# Tuning a helical minibinder against an alphaproteobacterial transcriptional regulator

The site on this target, a transcriptional regulator from Alphaproteobacteria, posed a problem of mixed chemistry. Its mostly helical surface set nonpolar side chains among several carboxylates and an arginine. Any partner had to cover the greasy parts while giving nearby charges either a counterpart or access to water.

Target sequence: MTLTCQFEPTVKARADRDPEFRRALVAEAVNSFVEGDIATMKTLLRDYINATDGFDAVAGTLGKSSKSLMRSLGPKGNPQLDTLAPLMAYAARRERIGGFTVVAAG

Starting binder, 81 residues: SPVTPRHLARIDARIDEKLMNFLAANPGATAADLQRFAEEQFPGLLEEFTKRYPEVDRESIARTLAEGLGEFVAEKSRALQ

Co-folded model of the target and the binder:
């Protein structure tokens, strides 16, 4: 008798059922940006999009093609502020984020 | 301390970055190639996050990494078929 080994899609399943996790993705994207870690920021934003409305819907909301948004957030992409600001606003609105609070480094 | 959602988000992002970069650099990679690469990344990722989150139990980080790597490989293996 063999136990069925199945890996659940962790990010999407967690994001669907846990608003705290969705907000954590957005928060860590902001923290990565402040750290200067743009690669991590782009990855967190891609993960957020894939785990929520998907690139077609999000890009449509931003007035961009899905391919353009994917490229901007891809490994070699350098997203412009005209892309990042509306994307962050979209995520903050969707997740009901009222703002960000500064915490001193320990 | 336990792994929190913010810890998990950062760990998942790092796994995604490393393994997607491997796939982009190796367009002919098979599911077995990805599994092997993921296993190779585990020790370095464990050290990275142990240093980044000294407040979190190392065993909890190890479990989270193993699960995340396994989930990524499983998801992408279906797409590679």
């Amino acid at each position: 008798m063999t136990l069925t080994c199945q890996f659940e899609p962790t990010v999407k399943a967690r994001a669907d059922r846990d608003p705290e996790f969705r907000r954590a993705l957005v928060a860590e994207a902001v923290n990565s940006f402040v750290e200067g870690d743009i690669a991590t920021m782009k990855t967190l934003l891609r993960d957020y999009i894939n785990a929520t409305d998907g690139f077609d819907a999000v890009a449509g909301t931003l007035g961009k093609s899905s391919k353009s948004l994917m490229r901007s957030l891809g490994p070699k992409g350098n997203p412009q502020l005209d892309t990042l600001a509306p994307l962050m606003a979209y995520a903050a609105r969707r997740e009901r984020i009222g703002g960000f609070t500064v915490v001193a480094a320990g | 301390s336990p792994v929190t959602p913010r810890h998990l988000a950062r760990i998942d992002a790092r796994i995604d970055e490393k393994l997607m970069n491997f796939l982009a650099a190796n367009p002919g990679a098979t599911a077995a190639d990805l599994q092997r690469f993921a296993e190779e990344q585990f020790p370095g990722l464990l050290e990275e996050f142990t240093k980044r989150y000294p407040e979190v139990d190392r065993e909890s980080i190890a479990r989270t990494l193993a699960e995340g790597l396994g989930e990524f490989v499983a998801e992408k293996s279906r797409a590679l078929q």

All structures and binding outcomes here were computed, and none came from measurement.

In the starting model, binder helix 1 supplied most of the interface. Its Pro5 lay against target Glu20, Leu8 against Arg14 and Phe21, Ala9 against Ala24 and Leu25, and Ala13 against Thr43 and Leu44. Binder Arg6 formed a salt bridge with target Glu28, Arg10 with Glu28 and Glu35, Asp12 with Arg14, and Arg52 of helix 2 with Glu35. A script chose the mutations, and each variant was built on and compared with the current lead, initially this starting design.

## Trial 1: A9P+R52Y

For the A9P+R52Y variant, predicted binding deteriorated sharply. No reliable complex emerged, so new contacts could not be read. Proline lacks the backbone NH that a helix needs and may have distorted helix 1 where binder Ala9 had met target Ala24 and Leu25. Tyrosine also removed the charge that had paired binder Arg52 with target Glu35. Either could have caused the loss, and both were discarded.

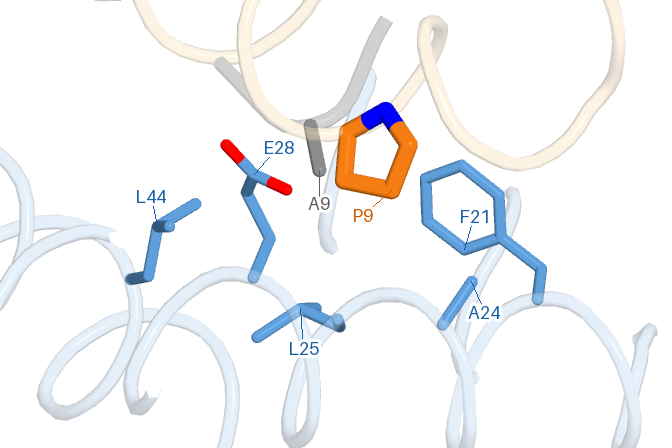
A9P near target Phe21, Ala24, Leu25, Glu28 and Leu44, with the old side chain in gray, the new one in orange and target residues in blue. Here and below, any dashes link polar atoms that lie close in one sampled model; some don't hold up in repeat predictions, and the text doesn't count them.

## Trial 2: L8V+G70Q

The L8V+G70Q form was predicted to grip the target about as tightly as the current lead. Binder Val8 still reached target Arg14 and Phe21, and neighbouring Ala9 picked up Phe21, suggesting room for a shorter nonpolar side chain at position 8. In helix 3, Gly70 had only grazed target Phe7, and glutamine made no lasting contact. The pair was not retained.

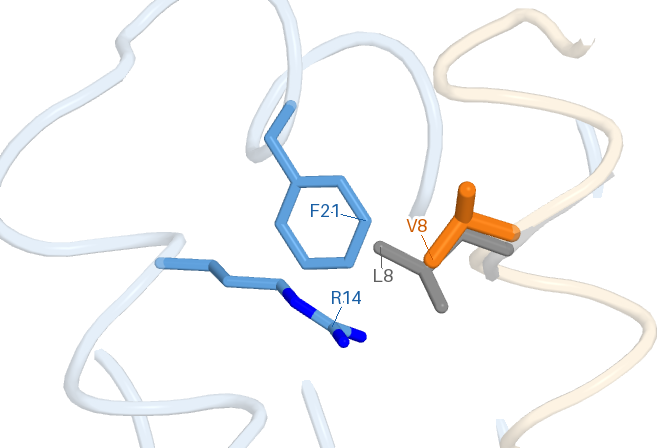
L8V beside target Arg14 and Phe21.

## Trial 3: N21Q+R78W

For N21Q+R78W, the predicted outcome was a loss of affinity. The variant could not be placed on the target with confidence. Binder Asn21 in helix 1 had merely brushed target Pro75, and Arg78 in helix 3 had held no consistent contact, so the old contacts did not explain the result. Neither mutation was kept.

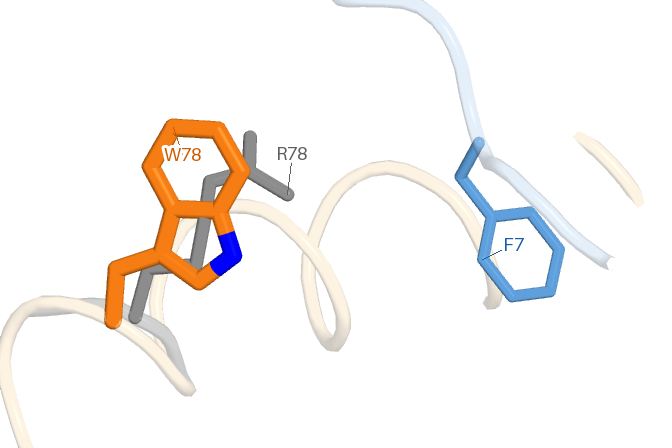
R78W near target Phe7, with the variant laid onto the earlier design's pose.

## Trial 4: R6K+L8K+R10Q

With R6K+L8K+R10Q, computed binding fell steeply. The bound arrangement became uncertain after three changes on the contact face of helix 1. Binder Lys6 kept a positive charge but lacked the broad guanidinium that had engaged target Glu28. Gln10 could not form salt bridges with Glu28 and Glu35, and Lys8 put a cation where leucine had lain against target Arg14 and Phe21. All were plausible costs, none was isolated, and the set was dropped.

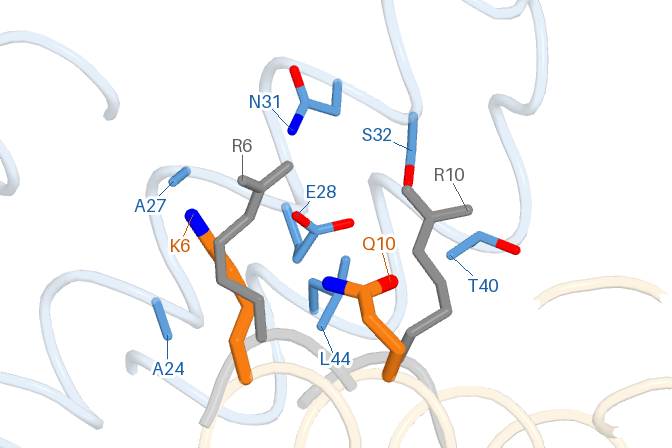
R10Q and R6K, laid onto the earlier design's pose, near target Ala24, Glu28, Ser32 and Thr40.

## Trial 5: R78K

The R78K form was expected to hold the target essentially as tightly as the current lead. Neither arginine nor lysine at this helix 3 position made a persistent target contact, and the charge was conserved, which probably accounted for the indifference. The starting design remained the lead.

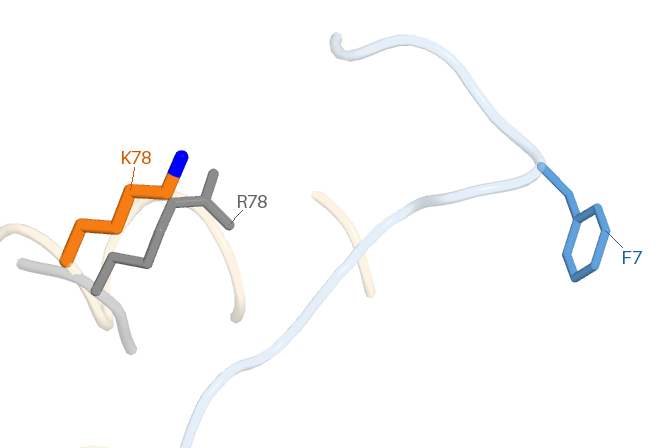
R78K near target Phe7.

## Trial 6: D12L

For D12L, the predicted outcome was a gain of affinity. Binder Asp12 in helix 1 had touched target Val11 and formed a salt bridge with Arg14. Leucine gave up the bridge and stayed against Val11. A nonpolar side chain probably suited that neighbour better than a carboxylate, which is costly to strip of water, and leucine also favours helices more than aspartate does. This variant became the current lead.

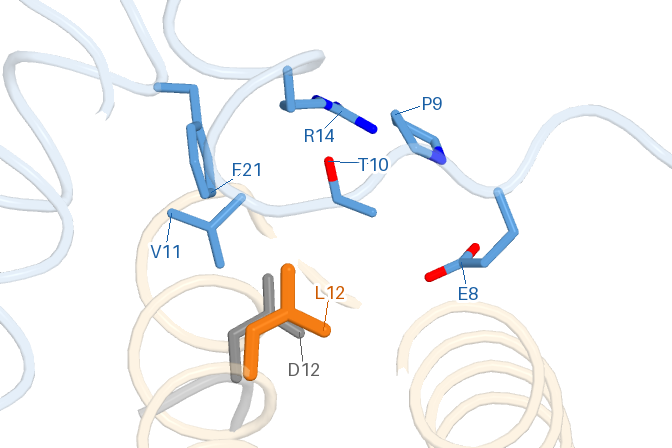
D12L among target Thr10, Val11, Arg14 and Phe21.

## Trial 7: M20E+T30S+K51E

For the M20E+T30S+K51E variant, modelled binding improved greatly. Binder Met20 in helix 1 had no regular partner, whereas Glu20 formed a salt bridge with target Arg46. Position 30 in a loop and position 51 in helix 2 stayed clear of the target before and after. Binder Arg10 settled against target Glu28 but lost its hydrogen bond to Ser32, and Asp16 left target Thr43.

The new bridge was the most visible explanation, although M20E was never tested alone. All three mutations were carried forward.

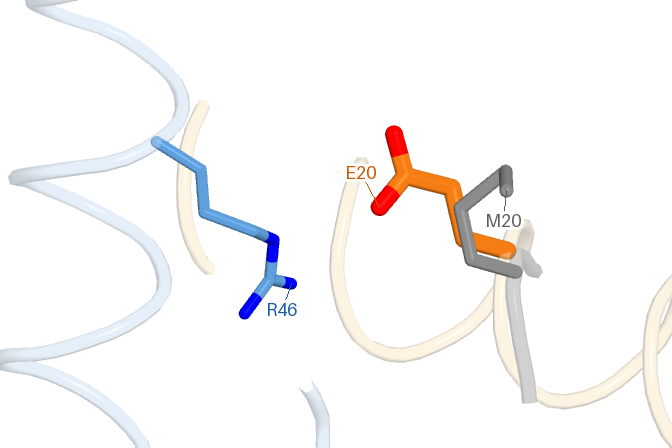
M20E and target Arg46.

## Trial 8: E17G+E67K

The E17G+E67K form was predicted to grip the target more tightly. Binder Glu17 in helix 1 had skimmed target Ala39, Thr40 and Thr43, while glycine only brushed Thr43. In helix 3, Glu67 had rested on target Val11, and lysine made no stable contact. The binder shifted, bringing its Arg6 against target Ala27, Leu8 against Arg14 and Asp16 back to Thr43, while Arg10 lost its packing against Glu28.

Removing two carboxylates near uncharged target residues may have allowed a better seating, but their shares could not be separated. Both mutations joined the current lead.

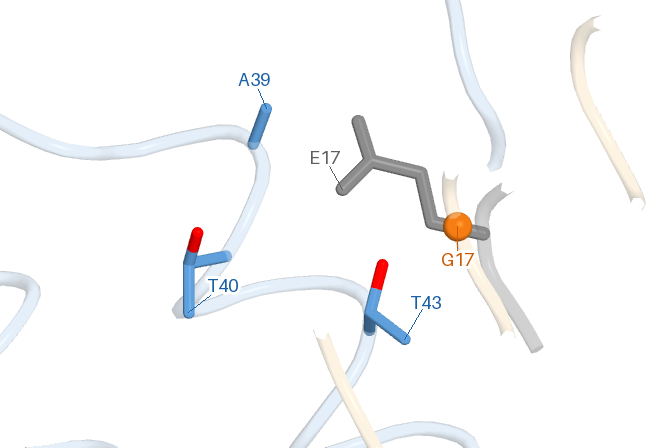
E17G beside target Ala39, Thr40 and Thr43.

## Trial 9: A9K

For A9K, the predicted outcome was a large loss of affinity. No dependable binding mode was found. The methyl group of binder Ala9 had nestled against target Ala24 and Leu25, and a long, charged side chain probably could not fit that close, nonpolar space. Alanine was retained.

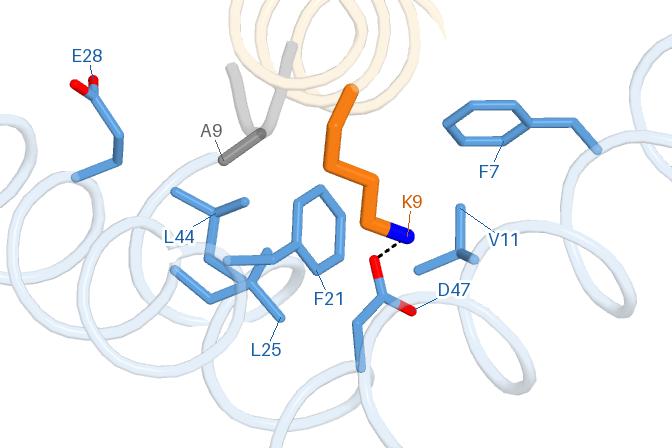
A9K with target Phe21, Leu25, Glu28 and Leu44.

## Trial 10: P5Y+A13V

With P5Y+A13V, predicted binding weakened severely. Binder Pro5 had touched target Glu20, and tyrosine added Asp18 and Phe21, including a hydrogen bond to Asp18. Val13 kept alanine's partners, target Thr43 and Leu44, and binder Phe72 gained Val11. However, binder Arg6 lost target Ala24 and Ala27, and Arg10 lost its packing against Ser32. Extra bulk at either position may have unseated helix 1. The current lead stood.

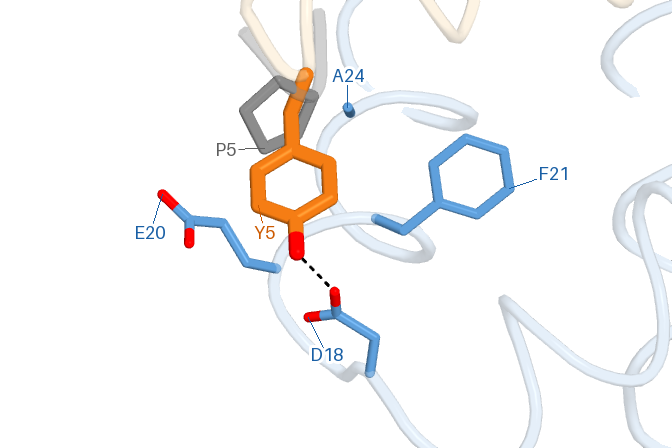
P5Y against target Asp18, Glu20, Phe21 and Ala24.

## Trial 11: A9V+A13L+E75R

The A9V+A13L+E75R form was expected to hold the target far less tightly. Binder Val9 added target Phe21 and Glu28 to alanine's contacts, and Leu13 traded Thr43 for Thr40 while keeping Leu44. In the current lead, Glu75 of helix 3 lay against target Pro9 and hydrogen-bonded to Thr10, including its backbone. Arginine kept only Pro9.

Binder Leu8 also left target Arg14, and Arg10 lost its packing against Ser32 and Thr40. Crowding under helix 1 and the missing hydrogen bonds could both have contributed, and nothing was carried forward.

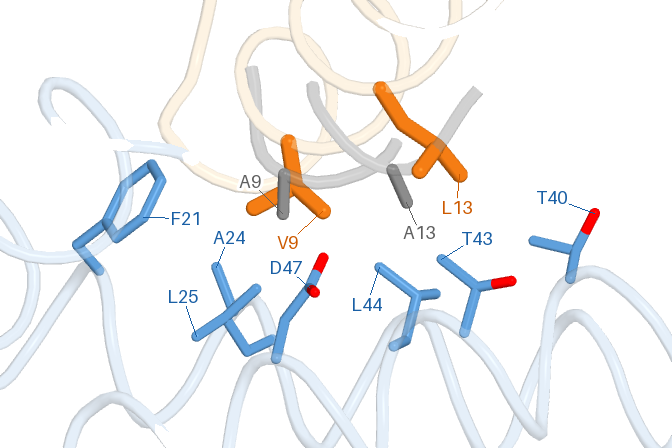
A9V and A13L facing target Phe21, Ala24, Leu25, Thr40, Thr43 and Leu44.

## Trial 12: A13R+G17H+E75H

For A13R+G17H+E75H, the predicted outcome was a steep drop in affinity. The modelling did not settle on a complex. Arginine and histidine added bulk where binder Ala13 had met target Thr43 and Leu44 and Gly17 had grazed Thr43. His75 removed the carboxylate that had engaged target Thr10. The causes remained entangled, and the variant was set aside.

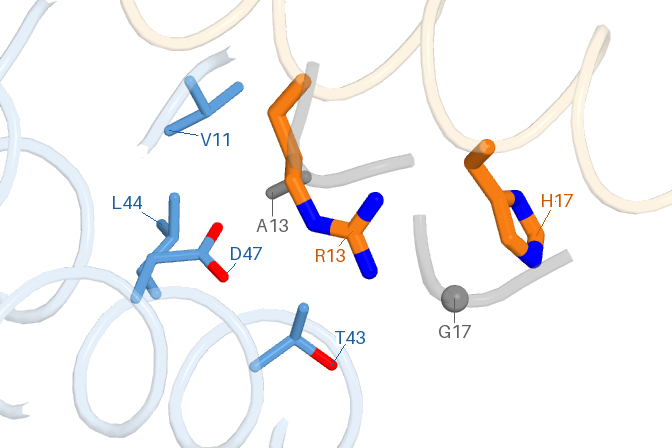
A13R and G17H near target Val11, Thr43, Leu44 and Asp47.

## Trial 13: A13P+R52E+F72L

For the A13P+R52E+F72L variant, computed binding deteriorated greatly. There was no trustworthy pose to inspect. Binder Pro13 may have bent helix 1 opposite target Thr43 and Leu44, Glu52 replaced a salt bridge to target Glu35 with a like charge, and Leu72 removed the helix 3 ring that had rested on target Thr10. No single mutation could be blamed, and the current lead was unchanged.

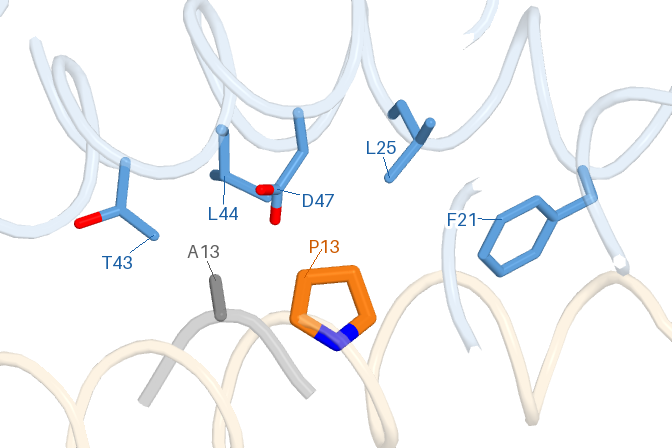
A13P near target Phe21, Leu25, Thr43 and Leu44.

## Trial 14: A9P+F72M+E75L

The A9P+F72M+E75L form was predicted to grip the target much more weakly. Its position on the target was unresolved. Proline again replaced binder Ala9 opposite target Ala24 and Leu25. In helix 3, Met72 exchanged the ring against target Thr10 for a flexible chain, and Leu75 had no side-chain group able to hydrogen-bond to that threonine. The result echoed trial 1 without isolating proline, and all three were dropped.

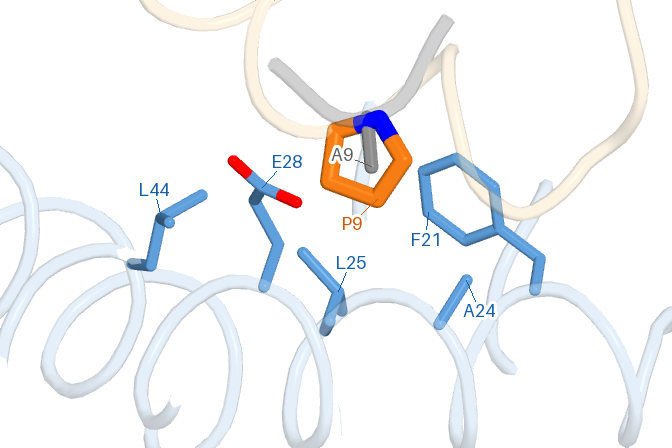
A9P facing target Phe21, Ala24, Leu25, Glu28 and Leu44.

## Trial 15: D16R

For D16R, the predicted outcome was a large loss of affinity. Binder Asp16 in helix 1 had touched target Thr43 while sitting close to the like charge of Asp47. Arginine kept Thr43 and formed a salt bridge with Asp47, an apparent repair. Elsewhere, binder Ala9 gained target Phe21 and Phe72 lost Thr10. These contacts did not explain so large a decline. Aspartate stayed in the current lead.

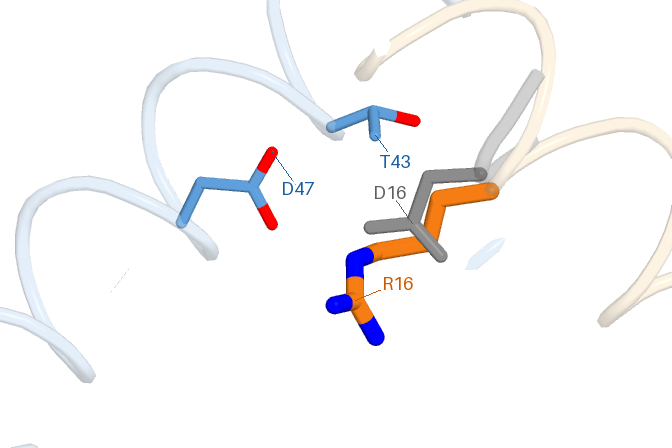
D16R beside target Thr43 and Asp47.

## Trial 16: A9E+R78E

With A9E+R78E, modelled binding worsened dramatically. The variant yielded no convincing complex. Binder Glu9 would have pushed a larger, charged group toward target Ala24 and Leu25, with Glu28 nearby. Binder Arg78, which by now lay against target Phe7, had its charge reversed. Crowding at position 9 fitted the earlier trials, though R78E could also have mattered. Neither was adopted.

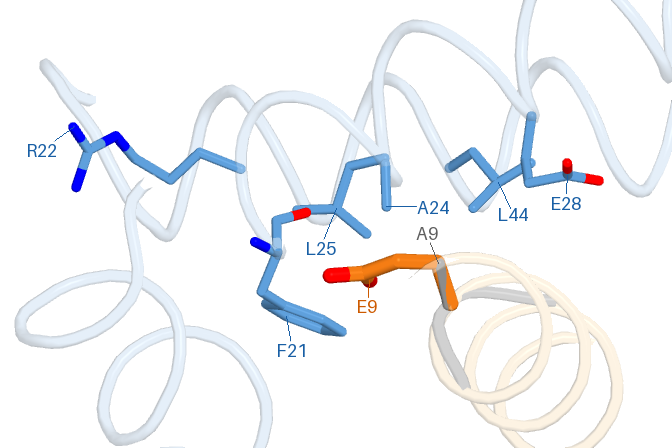
A9E, laid onto the earlier design's pose, near target Phe21, Ala24, Leu25 and Glu28.

## Trial 17: A9V

The A9V form was expected to bind far less tightly. Binder Val9 kept target Ala24 and Leu25 and also reached Phe21, Glu28 and Leu44. Binder Arg10 gained packing against target Glu28 and Leu12 against Thr10, but Arg6 lost Ala24 and Ala27, and Arg10 its packing against Ser32.

Since even a modest nonpolar enlargement was costly by itself, the limit here appeared to be size and shape. Valine's branch, also less suited to a helix, probably disturbed the seating of helix 1. The current lead kept alanine.

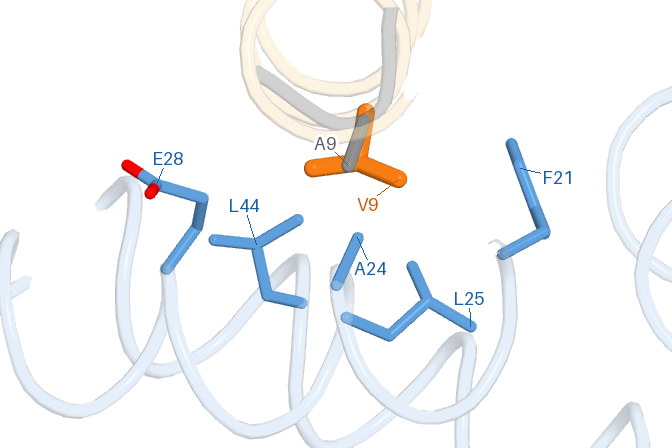
A9V among target Phe21, Ala24, Leu25, Glu28 and Leu44.

## Trial 18: E71L+E75D

For E71L+E75D, the predicted outcome was a major loss of affinity. Binder Glu71 in helix 3 had touched target Thr10, whereas leucine met Pro9. Asp75 preserved the charge but lost glutamate's contact with Pro9 and its hydrogen bonds to Thr10, perhaps because it was one methylene too short. Binder Phe72 also left target Thr10, and Leu8 left Arg14. Either mutation might have loosened helix 3 from this region, and neither was kept.

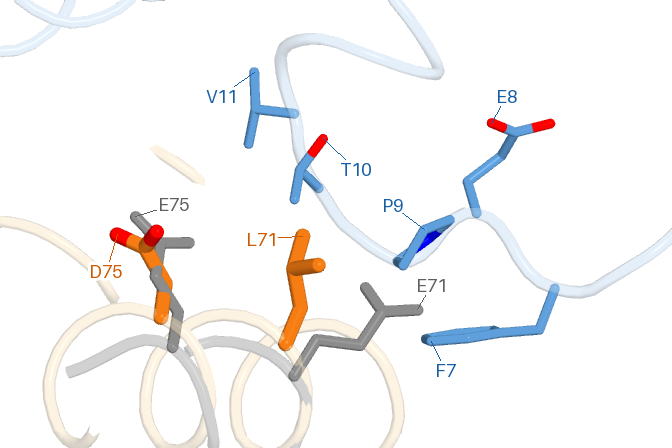
E71L and E75D beside target Phe7, Pro9, Thr10 and Val11.

## The final design

The best design overall came from trial 8 and carried D12L+E17G+M20E+T30S+K51E+E67K. It was predicted to bind far better than the start, with a confidently modelled interface.

Final binder: SPVTPRHLARILARIDGKLENFLAANPGASAADLQRFAEEQFPGLLEEFTERYPEVDRESIARTLAKGLGEFVAEKSRALQ

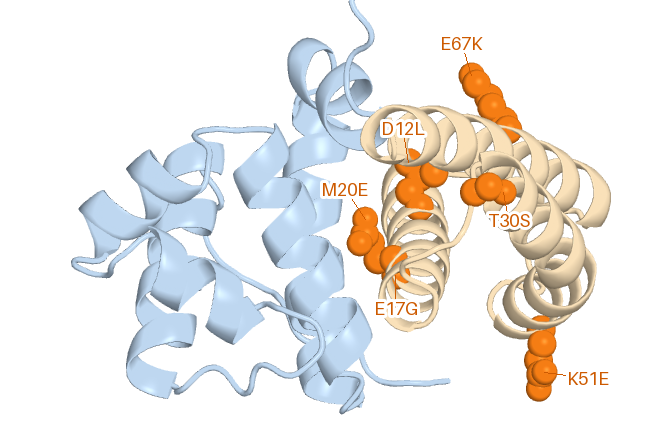
The whole final complex, with the target in pale blue, the binder in pale orange and the side chains that differ from the start as orange spheres.

## What this target wants from a binder

The predictions favored an unbroken helix 1 lying close to the target. The clearest requirement was alanine at binder position 9, against target Ala24 and Leu25, where both valine and lysine alone were very costly. Alanine also looked preferable at position 13, against target Thr43 and Leu44, though it was only replaced in combinations. Nonpolar side chains suited binder positions 8 and 12, and both leucines met target Phe21 in the final model.

Around that core, the favored designs kept binder Pro5 against target Glu20, and Arg6, Arg10 and Arg52 facing target Glu28 and Glu35. On helix 3, binder Glu71, Phe72 and a full-length, hydrogen-bonding Glu75 gathered around target Thr10, with Arg78 against Phe7. Support for these came from contacts and combined mutations, as it did for Gly17, Lys67 and binder Glu20, whose bridge to target Arg46 was not among the final model's main contacts.

The predictions argued against bulk, charge or proline at binder positions 9 and 13, against stripping the interface arginines, and against arginine at position 16. They also gave no reason to prize a contact for its own sake: Val9 touched more of the target and Arg16 made a new salt bridge, yet both lowered predicted affinity, while Leu12 gave up a bridge and raised it.